Scientist: The target is the phage gp6-like head-tail connector protein: MGEEDLVTILEETKRYLNIENEDTDFDLELTDAIENSLMTATQLTEDPALPQSASDDYPTTVLGRMLRQYVNYSVKLAFDPPATSFTIEAIKQLRSEIEWRLTIQRN

The starting minibinder is: SEAAKKALRLLDEGQEAFLDFMDMVLEELEEVEEAPEEEMSKEEKDARLESVLQSAKRVLKLVRKYAAEIAAQ

The predicted pose of the binder on its target:
């Protein structure tokens, strides 16, 4: 991630899902899911400075990394769920833990 | 609350490691799911997947217990 090679939230989510950037077939659907997840994270943290658009970048902080994983897990469950109930449950548990941590950060 | 904020600050030094742990758990699960059946039978996969899931749940439970103990101080 250099100064000339910014990675948007949409691009990072596509990387996580193994979707090539040139494959734009799901971009609108992914954008909607991403922005819903970002809105939820904003509500949990009560932090209006968090990114709101799939065209934004994640902050380079620990909070930004936490947000990246939250969005990736949320979109994975919605659009490309794992093959087994074990992995689906794992993602749900890990996402729930992130939600708890996001809530703790408010105020 | 202020107690919850204090607990989060005391957990902060381990925060990145815990985020690594989450990714590592999911990577392990996906590797098992993707293994060819010639290398790992369905029953072997299910046992491994359940073992990893239960280990991850135990870690999550311990982290929550530690945070609760800090908040109670």
């Amino acid at each position: 991630m250099g100064e000339e090679d910014l990675v948007t939230i949409l691009e990072e989510t596509k990387r996580y899902l193994n979707i090539e950037n040139e494959d734009t077939d799901f971009d609108l659907e992914l954008t909607d899911a991403i922005e819903n997840s970002l809105m939820t994270a904003t509500q949990l943290t009560e932090d209006p400075a968090l990114p709101q658009s799939a065209s934004d970048d994640y902050p380079t902080t620990v909070l930004g990394r936490m947000l990246r994983q939250y969005v990736n897990y949320s979109v994975k469950l919605a659009f490309d769920p794992p093959a087994t109930s074990f992995t689906i449950e794992a993602i749900k548990q890990l996402r729930s833990e992130i939600e708890w941590r996001l809530t703790i950060q408010r105020n | 609350s202020e107690a919850a904020k204090k607990a989060l600050r005391l957990l902060d030094e381990g925060q990145e490691a815990f985020l690594d742990f989450m990714d590592m758990v999911l990577e392990e699960l996906e590797e098992v799911e993707e293994a060819p059946e010639e290398e790992m039978s369905k029953e072997e996969k299910d046992a491994r997947l359940e073992s990893v899931l239960q280990s991850a749940k135990r870690v999550l439970k311990l982290v929550r217990k530690y945070a609760a103990e800090i908040a109670a101080q």

All structures and outcomes here come from computation, not experiment.

What do Q15Y and L29M do in the binder's first helix?

Colleague: The variant scores above the start and becomes the incumbent. Tyr15 keeps glutamine's contacts with target Val62 and Met66, and rests against target Arg101 instead of hydrogen bonding to it. Leu29 reached only target Thr87, while the longer Met29 also reaches Phe86 and Ala90. Broader nonpolar contact may help, though neither change is isolated.

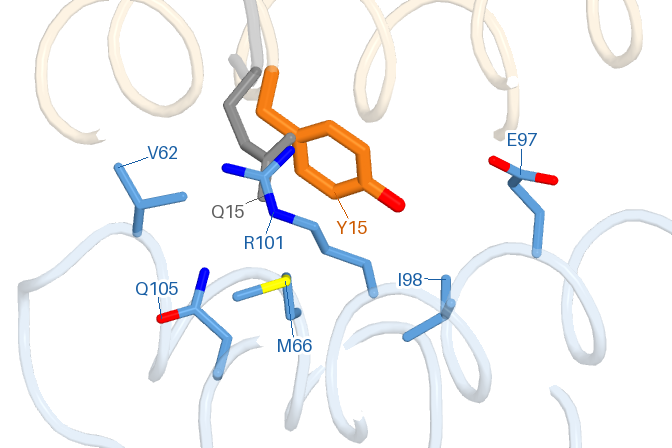
Q15Y near target Val62, Met66 and Arg101, with the old side chain gray, the new one orange and target residues blue. The close-ups each come from a single predicted structure, whose polar contacts are dashed; only those that persist from model to model count as bonds in the text.

Scientist: What about L11F, Y15N, L26N and E33D, all in that helix?

Colleague: That variant is far less likely to bind, by the model. No reliable pose emerges, so only the old contacts offer clues. Binder Leu26 sat among target Tyr73, Ala90, Ile91 and Leu94, a greasy patch that probably suits asparagine poorly. Binder Glu33 hydrogen bonded to target Thr84 and Thr87, which the shorter aspartate might not reach.

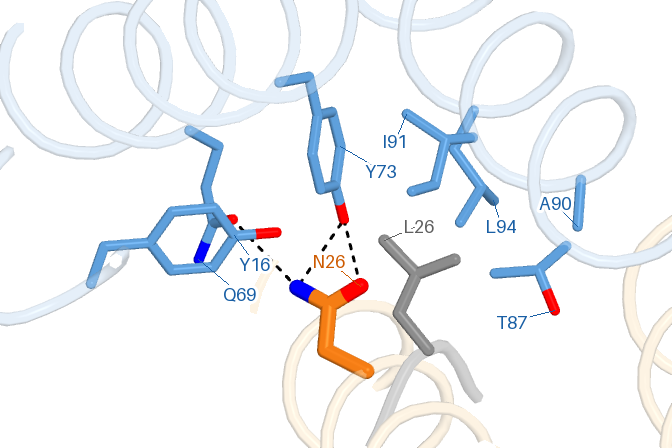
L26N with target Tyr73, Ala90, Ile91 and Leu94.

Scientist: And Y15G, A17P and E33L?

Colleague: Together they are predicted to be strongly deleterious. Binder Gly15 only grazes target Val62, and Leu33 cannot make glutamate's hydrogen bonds to the target threonines. Position 17 has no stable target contact either way, but proline and glycine both tend to destabilize a helix.

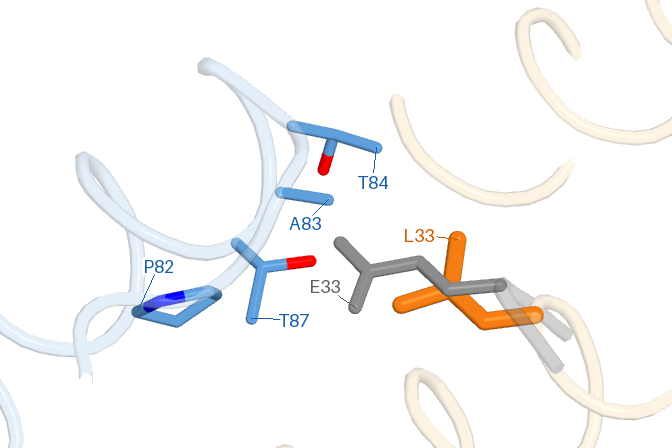
E33L with target Ala83, Thr84 and Thr87.

Scientist: How does F18M with L19I fare, plus L53R in the second helix?

Colleague: It scores far below the incumbent. Binder Leu19 touched target Arg65, Met66, Gln69 and Ile98; isoleucine, branching nearer the backbone, keeps only Arg65 and Gln69. Binder Met18 loses target Glu97, and Arg53 merely brushes target Phe86, where leucine also met Glu89 and Ala90. Packing thins on both helices, a plausible cause.

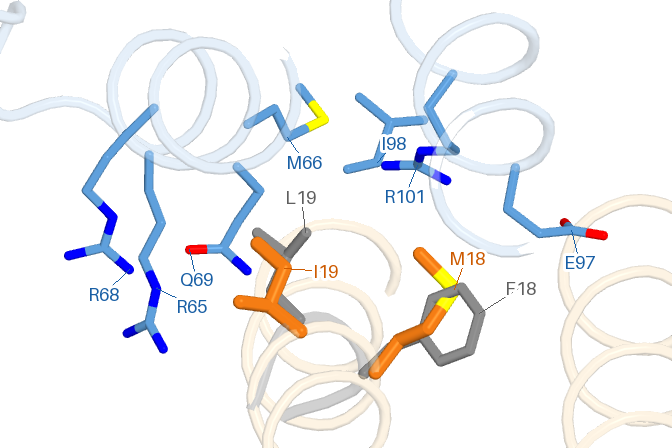
L19I and F18M with target Arg65, Met66, Gln69, Glu97 and Ile98.

Scientist: What happens with Y15F and D23S?

Colleague: The pair is inferior by the score. Binder Phe15 keeps tyrosine's partners, but Ser23 loses aspartate's hydrogen bonds to target Gln69 and Tyr73. That is the more visible loss, although the missing tyrosine hydroxyl could also matter.

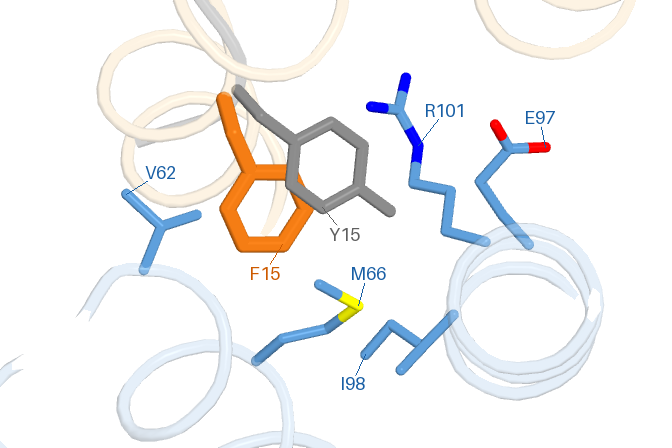
Y15F with target Val62, Met66 and Arg101.

Scientist: Suppose the changes are L11M, D12N, D23E and L49R.

Colleague: Binding becomes far less likely, by the model. Binder Met11 gains target Trp100 and Ile104, but neutral Asn12 gives up a salt bridge to target Arg101, and Glu23 finds no lasting partner. On the second helix, Arg49 keeps target Phe86 but loses Thr84. The losses seem to outweigh the gain.

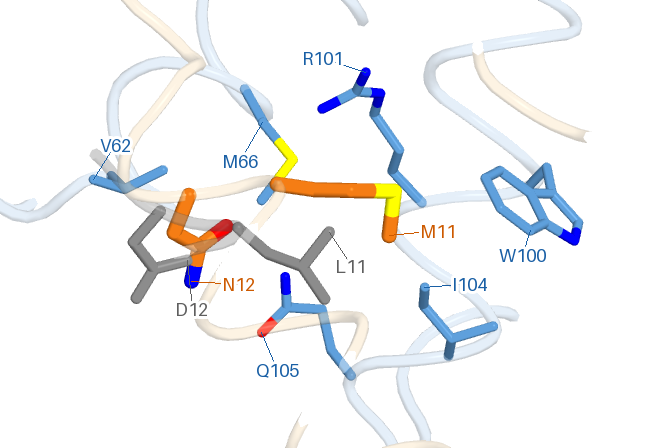
D12N and L11M with target Val62, Trp100, Arg101 and Ile104.

Scientist: What of L11I, F18M, E30Q and E50K?

Colleague: This variant scores below the incumbent. Binder Gln30 lacks the charge that paired glutamate with target Lys76, and Met18 again loses target Glu97. Ile11 gives up only a marginal contact, and Lys50, on the second helix, still lies against target Phe86. The first two losses are the likelier suspects.

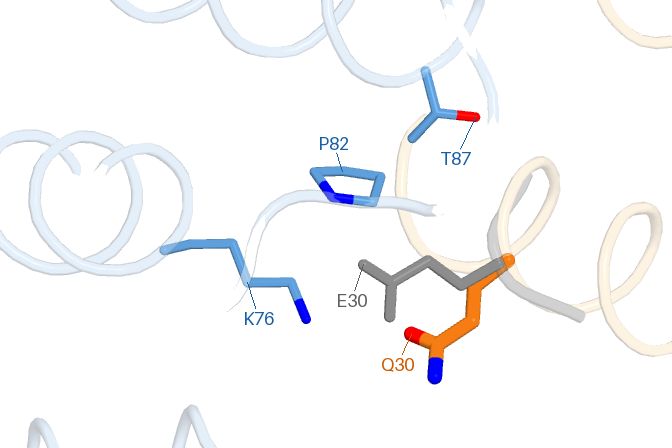
E30Q with target Lys76, Pro82 and Thr87.

Scientist: And Y15N, F18L and D23E?

Colleague: The combination is superior by the score and is the new incumbent. Binder Asn15 gives up target Val62 but keeps Met66 and hydrogen bonds to Arg101. Leu18 touches both Glu97 and Arg101 on the target. Glu23 trades aspartate's hydrogen bonds for salt bridges to target Arg65 and Arg68, perhaps through its longer reach. Asn15 and Glu23 each appeared in a much poorer variant, so the accompanying changes evidently matter.

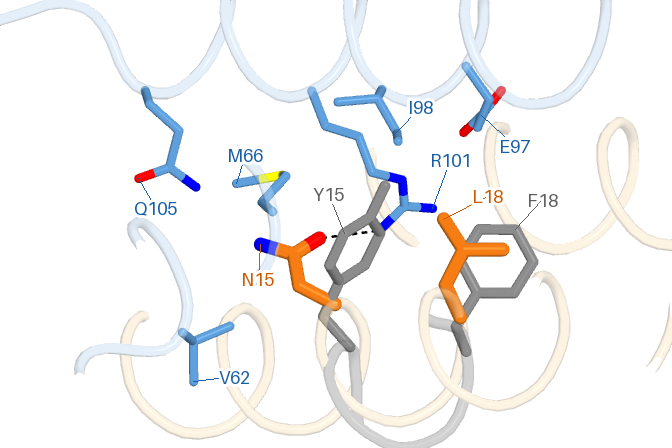
Y15N and F18L with target Met66, Glu97 and Arg101.

Scientist: From there, what do L19R, E33L and L53I do?

Colleague: They are predicted to be deleterious. The binder takes a different pose, with none of the three in stable contact with the target. Putting a charge into Leu19's largely nonpolar site, removing Glu33's hydrogen bonds and reshaping Leu53 could each contribute.

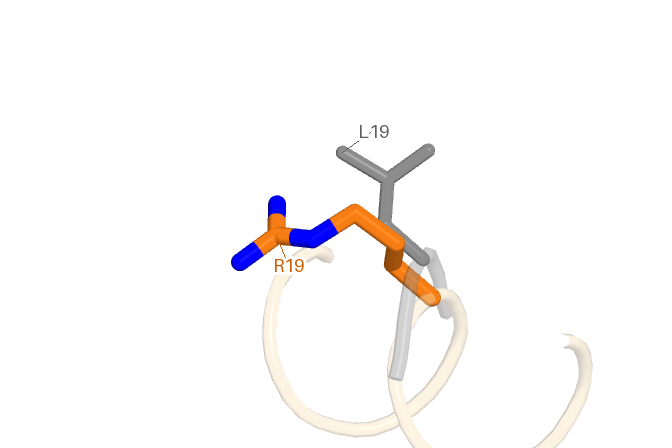
L19R, with the old binder laid onto the new pose and no target residue close enough to draw.

Scientist: How about A3E, A4S, M22A and Q54E?

Colleague: This variant is more likely to bind, by the model, and takes over as incumbent. Midway along the first helix, Ala22 keeps target Tyr73 and Leu94 but gives up methionine's contacts with Glu97 and Ile98, while binder Val25 now meets Leu94. A smaller residue may let the helix settle differently. The other three positions have no stable target contact before or after, so the contacts do not fully explain the gain.

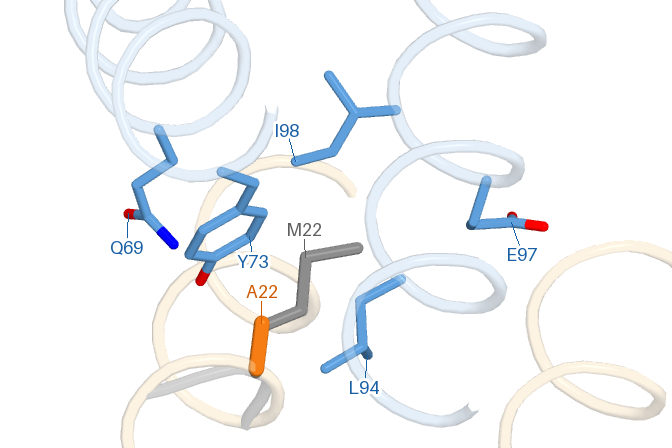
M22A with target Tyr73, Leu94, Glu97 and Ile98.

Scientist: What follows from D12M, N15R, L19F and R64I?

Colleague: The result is far inferior by the score. The pose changes, and all four positions lose their contacts, including the salt bridge from second-helix Arg64 to target Glu97. Binder Phe19 may be too bulky for leucine's site, and Arg15 would bring a positive charge beside target Arg101.

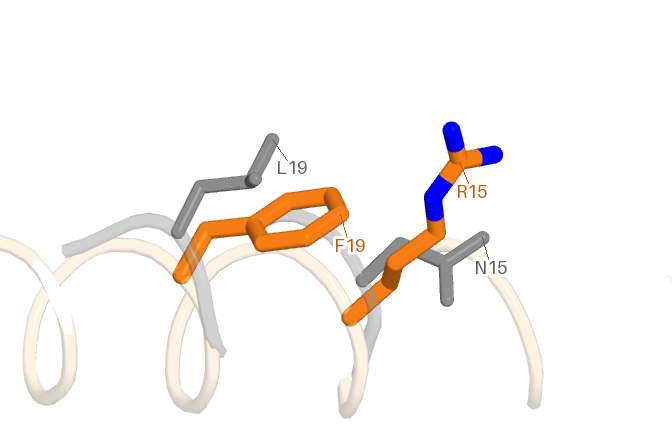
L19F and N15R, with the old binder laid onto the new pose and no target residue close enough to draw.

Scientist: And E16M with E23D?

Colleague: They are predicted to be neutral, so the incumbent stays. Binder Met16 lies more fully against target Val62 and Arg65, while Asp23 loses the salt bridges to target Arg65 and Arg68. These effects may cancel, or both may be small.

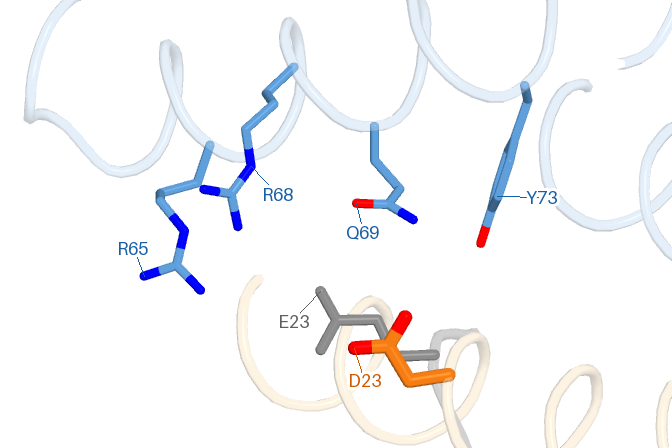
E23D with target Arg65, Arg68 and Gln69.

Scientist: What about D12S and E23V?

Colleague: The variant scores level with the incumbent, which is kept. Binder Ser12 only skims target Val62, and Val23 makes no salt bridges, though binder Phe21 gains target Leu94. Glu23's charge pairs therefore look dispensable here, perhaps because water competes for them.

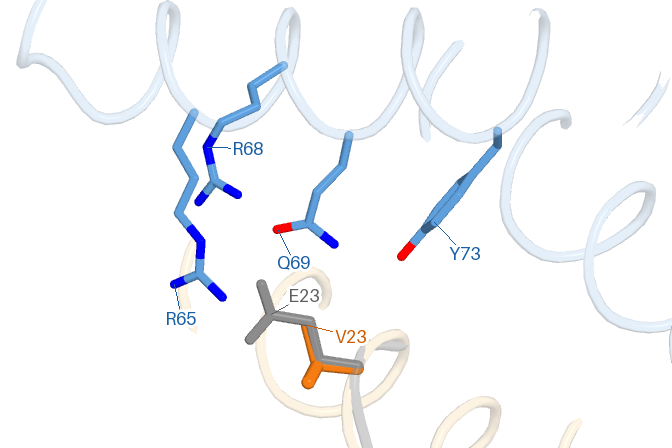
E23V with target Arg65, Arg68, Gln69 and Tyr73.

Scientist: How do N15A and D46Y compare?

Colleague: The variant is about as likely to bind, by the model, and is not carried forward. Binder Ala15 loses the hydrogen bond to target Arg101 but still touches it and Met66, and binder Leu11's backbone now bonds to that arginine. On the second helix, Tyr46 meets target Phe86 just as aspartate did, with no evident benefit from the ring.

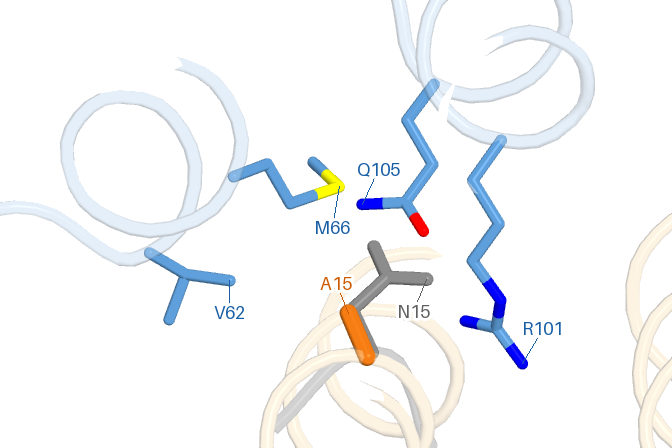
N15A with target Met66 and Arg101.

Scientist: And N15S, L49H and A67N?

Colleague: That set scores below the incumbent. Binder Ser15 keeps the hydrogen bond to target Arg101 but loses Met66. His49 loses target Thr84, and binder Met29 and Glu33 also shed contacts in that region, suggesting that this end loosens. Asn67, late in the second helix, still touches target Trp100.

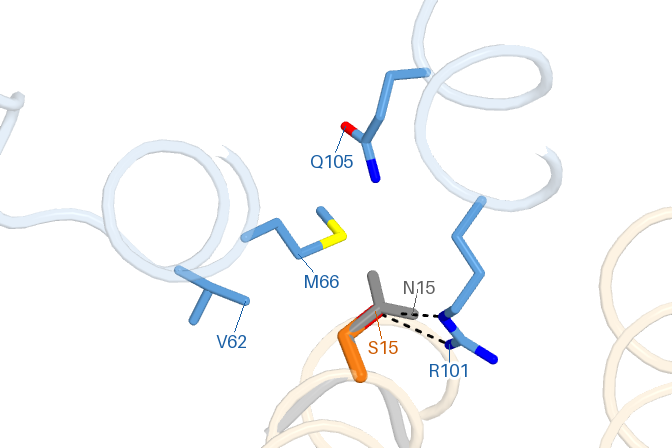
N15S with target Met66 and Arg101.

Scientist: What do A22I, L60R and A67G give?

Colleague: They are predicted to be strongly deleterious. Binder Ile22 adds target Ile98, and Arg60, on the second helix, gains hydrogen bonds to target Gln93 and Ser96 and a salt bridge to Glu97. However, Arg60 loses leucine's contact with target Leu94, and Gly67 nearly loses Trp100. The new polar bonds may not repay the lost packing and a more flexible helix.

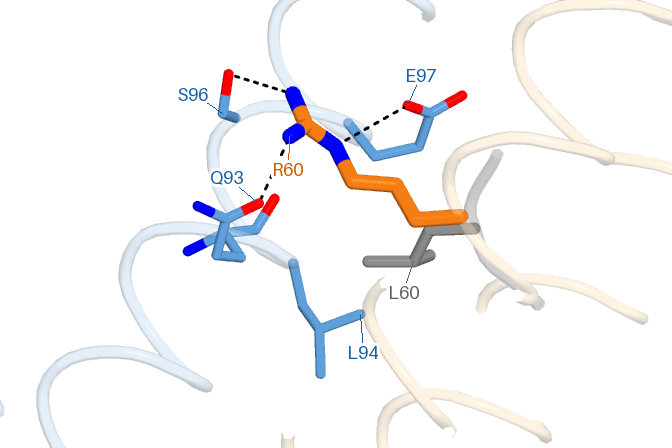
L60R with target Gln93, Leu94, Ser96 and Glu97.

Scientist: Which design is best overall?

Colleague: The incumbent carrying A3E, A4S, Q15N, F18L, M22A, D23E, L29M and Q54E. It scores far above the start, with a confidently predicted interface: SEESKKALRLLDEGNEALLDFAEMVLEEMEEVEEAPEEEMSKEEKDARLESVLESAKRVLKLVRKYAAEIAAQ

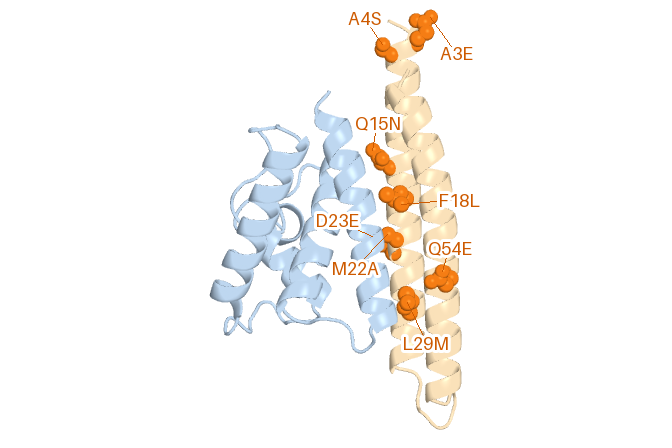
The final complex, with the target pale blue, the binder pale orange and side chains that differ from the start as orange spheres.

Scientist: So what does this target want from a binder?

Colleague: Since the changes came in groups, advice on single positions is inference. The predictions favor two intact helices with a mostly nonpolar contact face. On the binder's first helix, that means Leu19 against target Met66 and Ile98, Leu26 against Tyr73, Ile91 and Leu94, and Met29 against Phe86, with leucine at 18 and a small residue at 22. On the second, it means Leu49 and Leu53 around target Phe86, Leu60 against Leu94, and Ala67 against Trp100.

Among polar contacts, they favor keeping binder Glu33 at target Thr84 and Thr87, and Arg64 at target Glu97. Binder positions 12, 16, 23 and 46 tolerate some variety, as does 15, where the better variants keep contact with both Met66 and Arg101 on the target. They disfavor charged or polar replacements for the interface leucines, reshaping Leu19, and proline or glycine within the helices.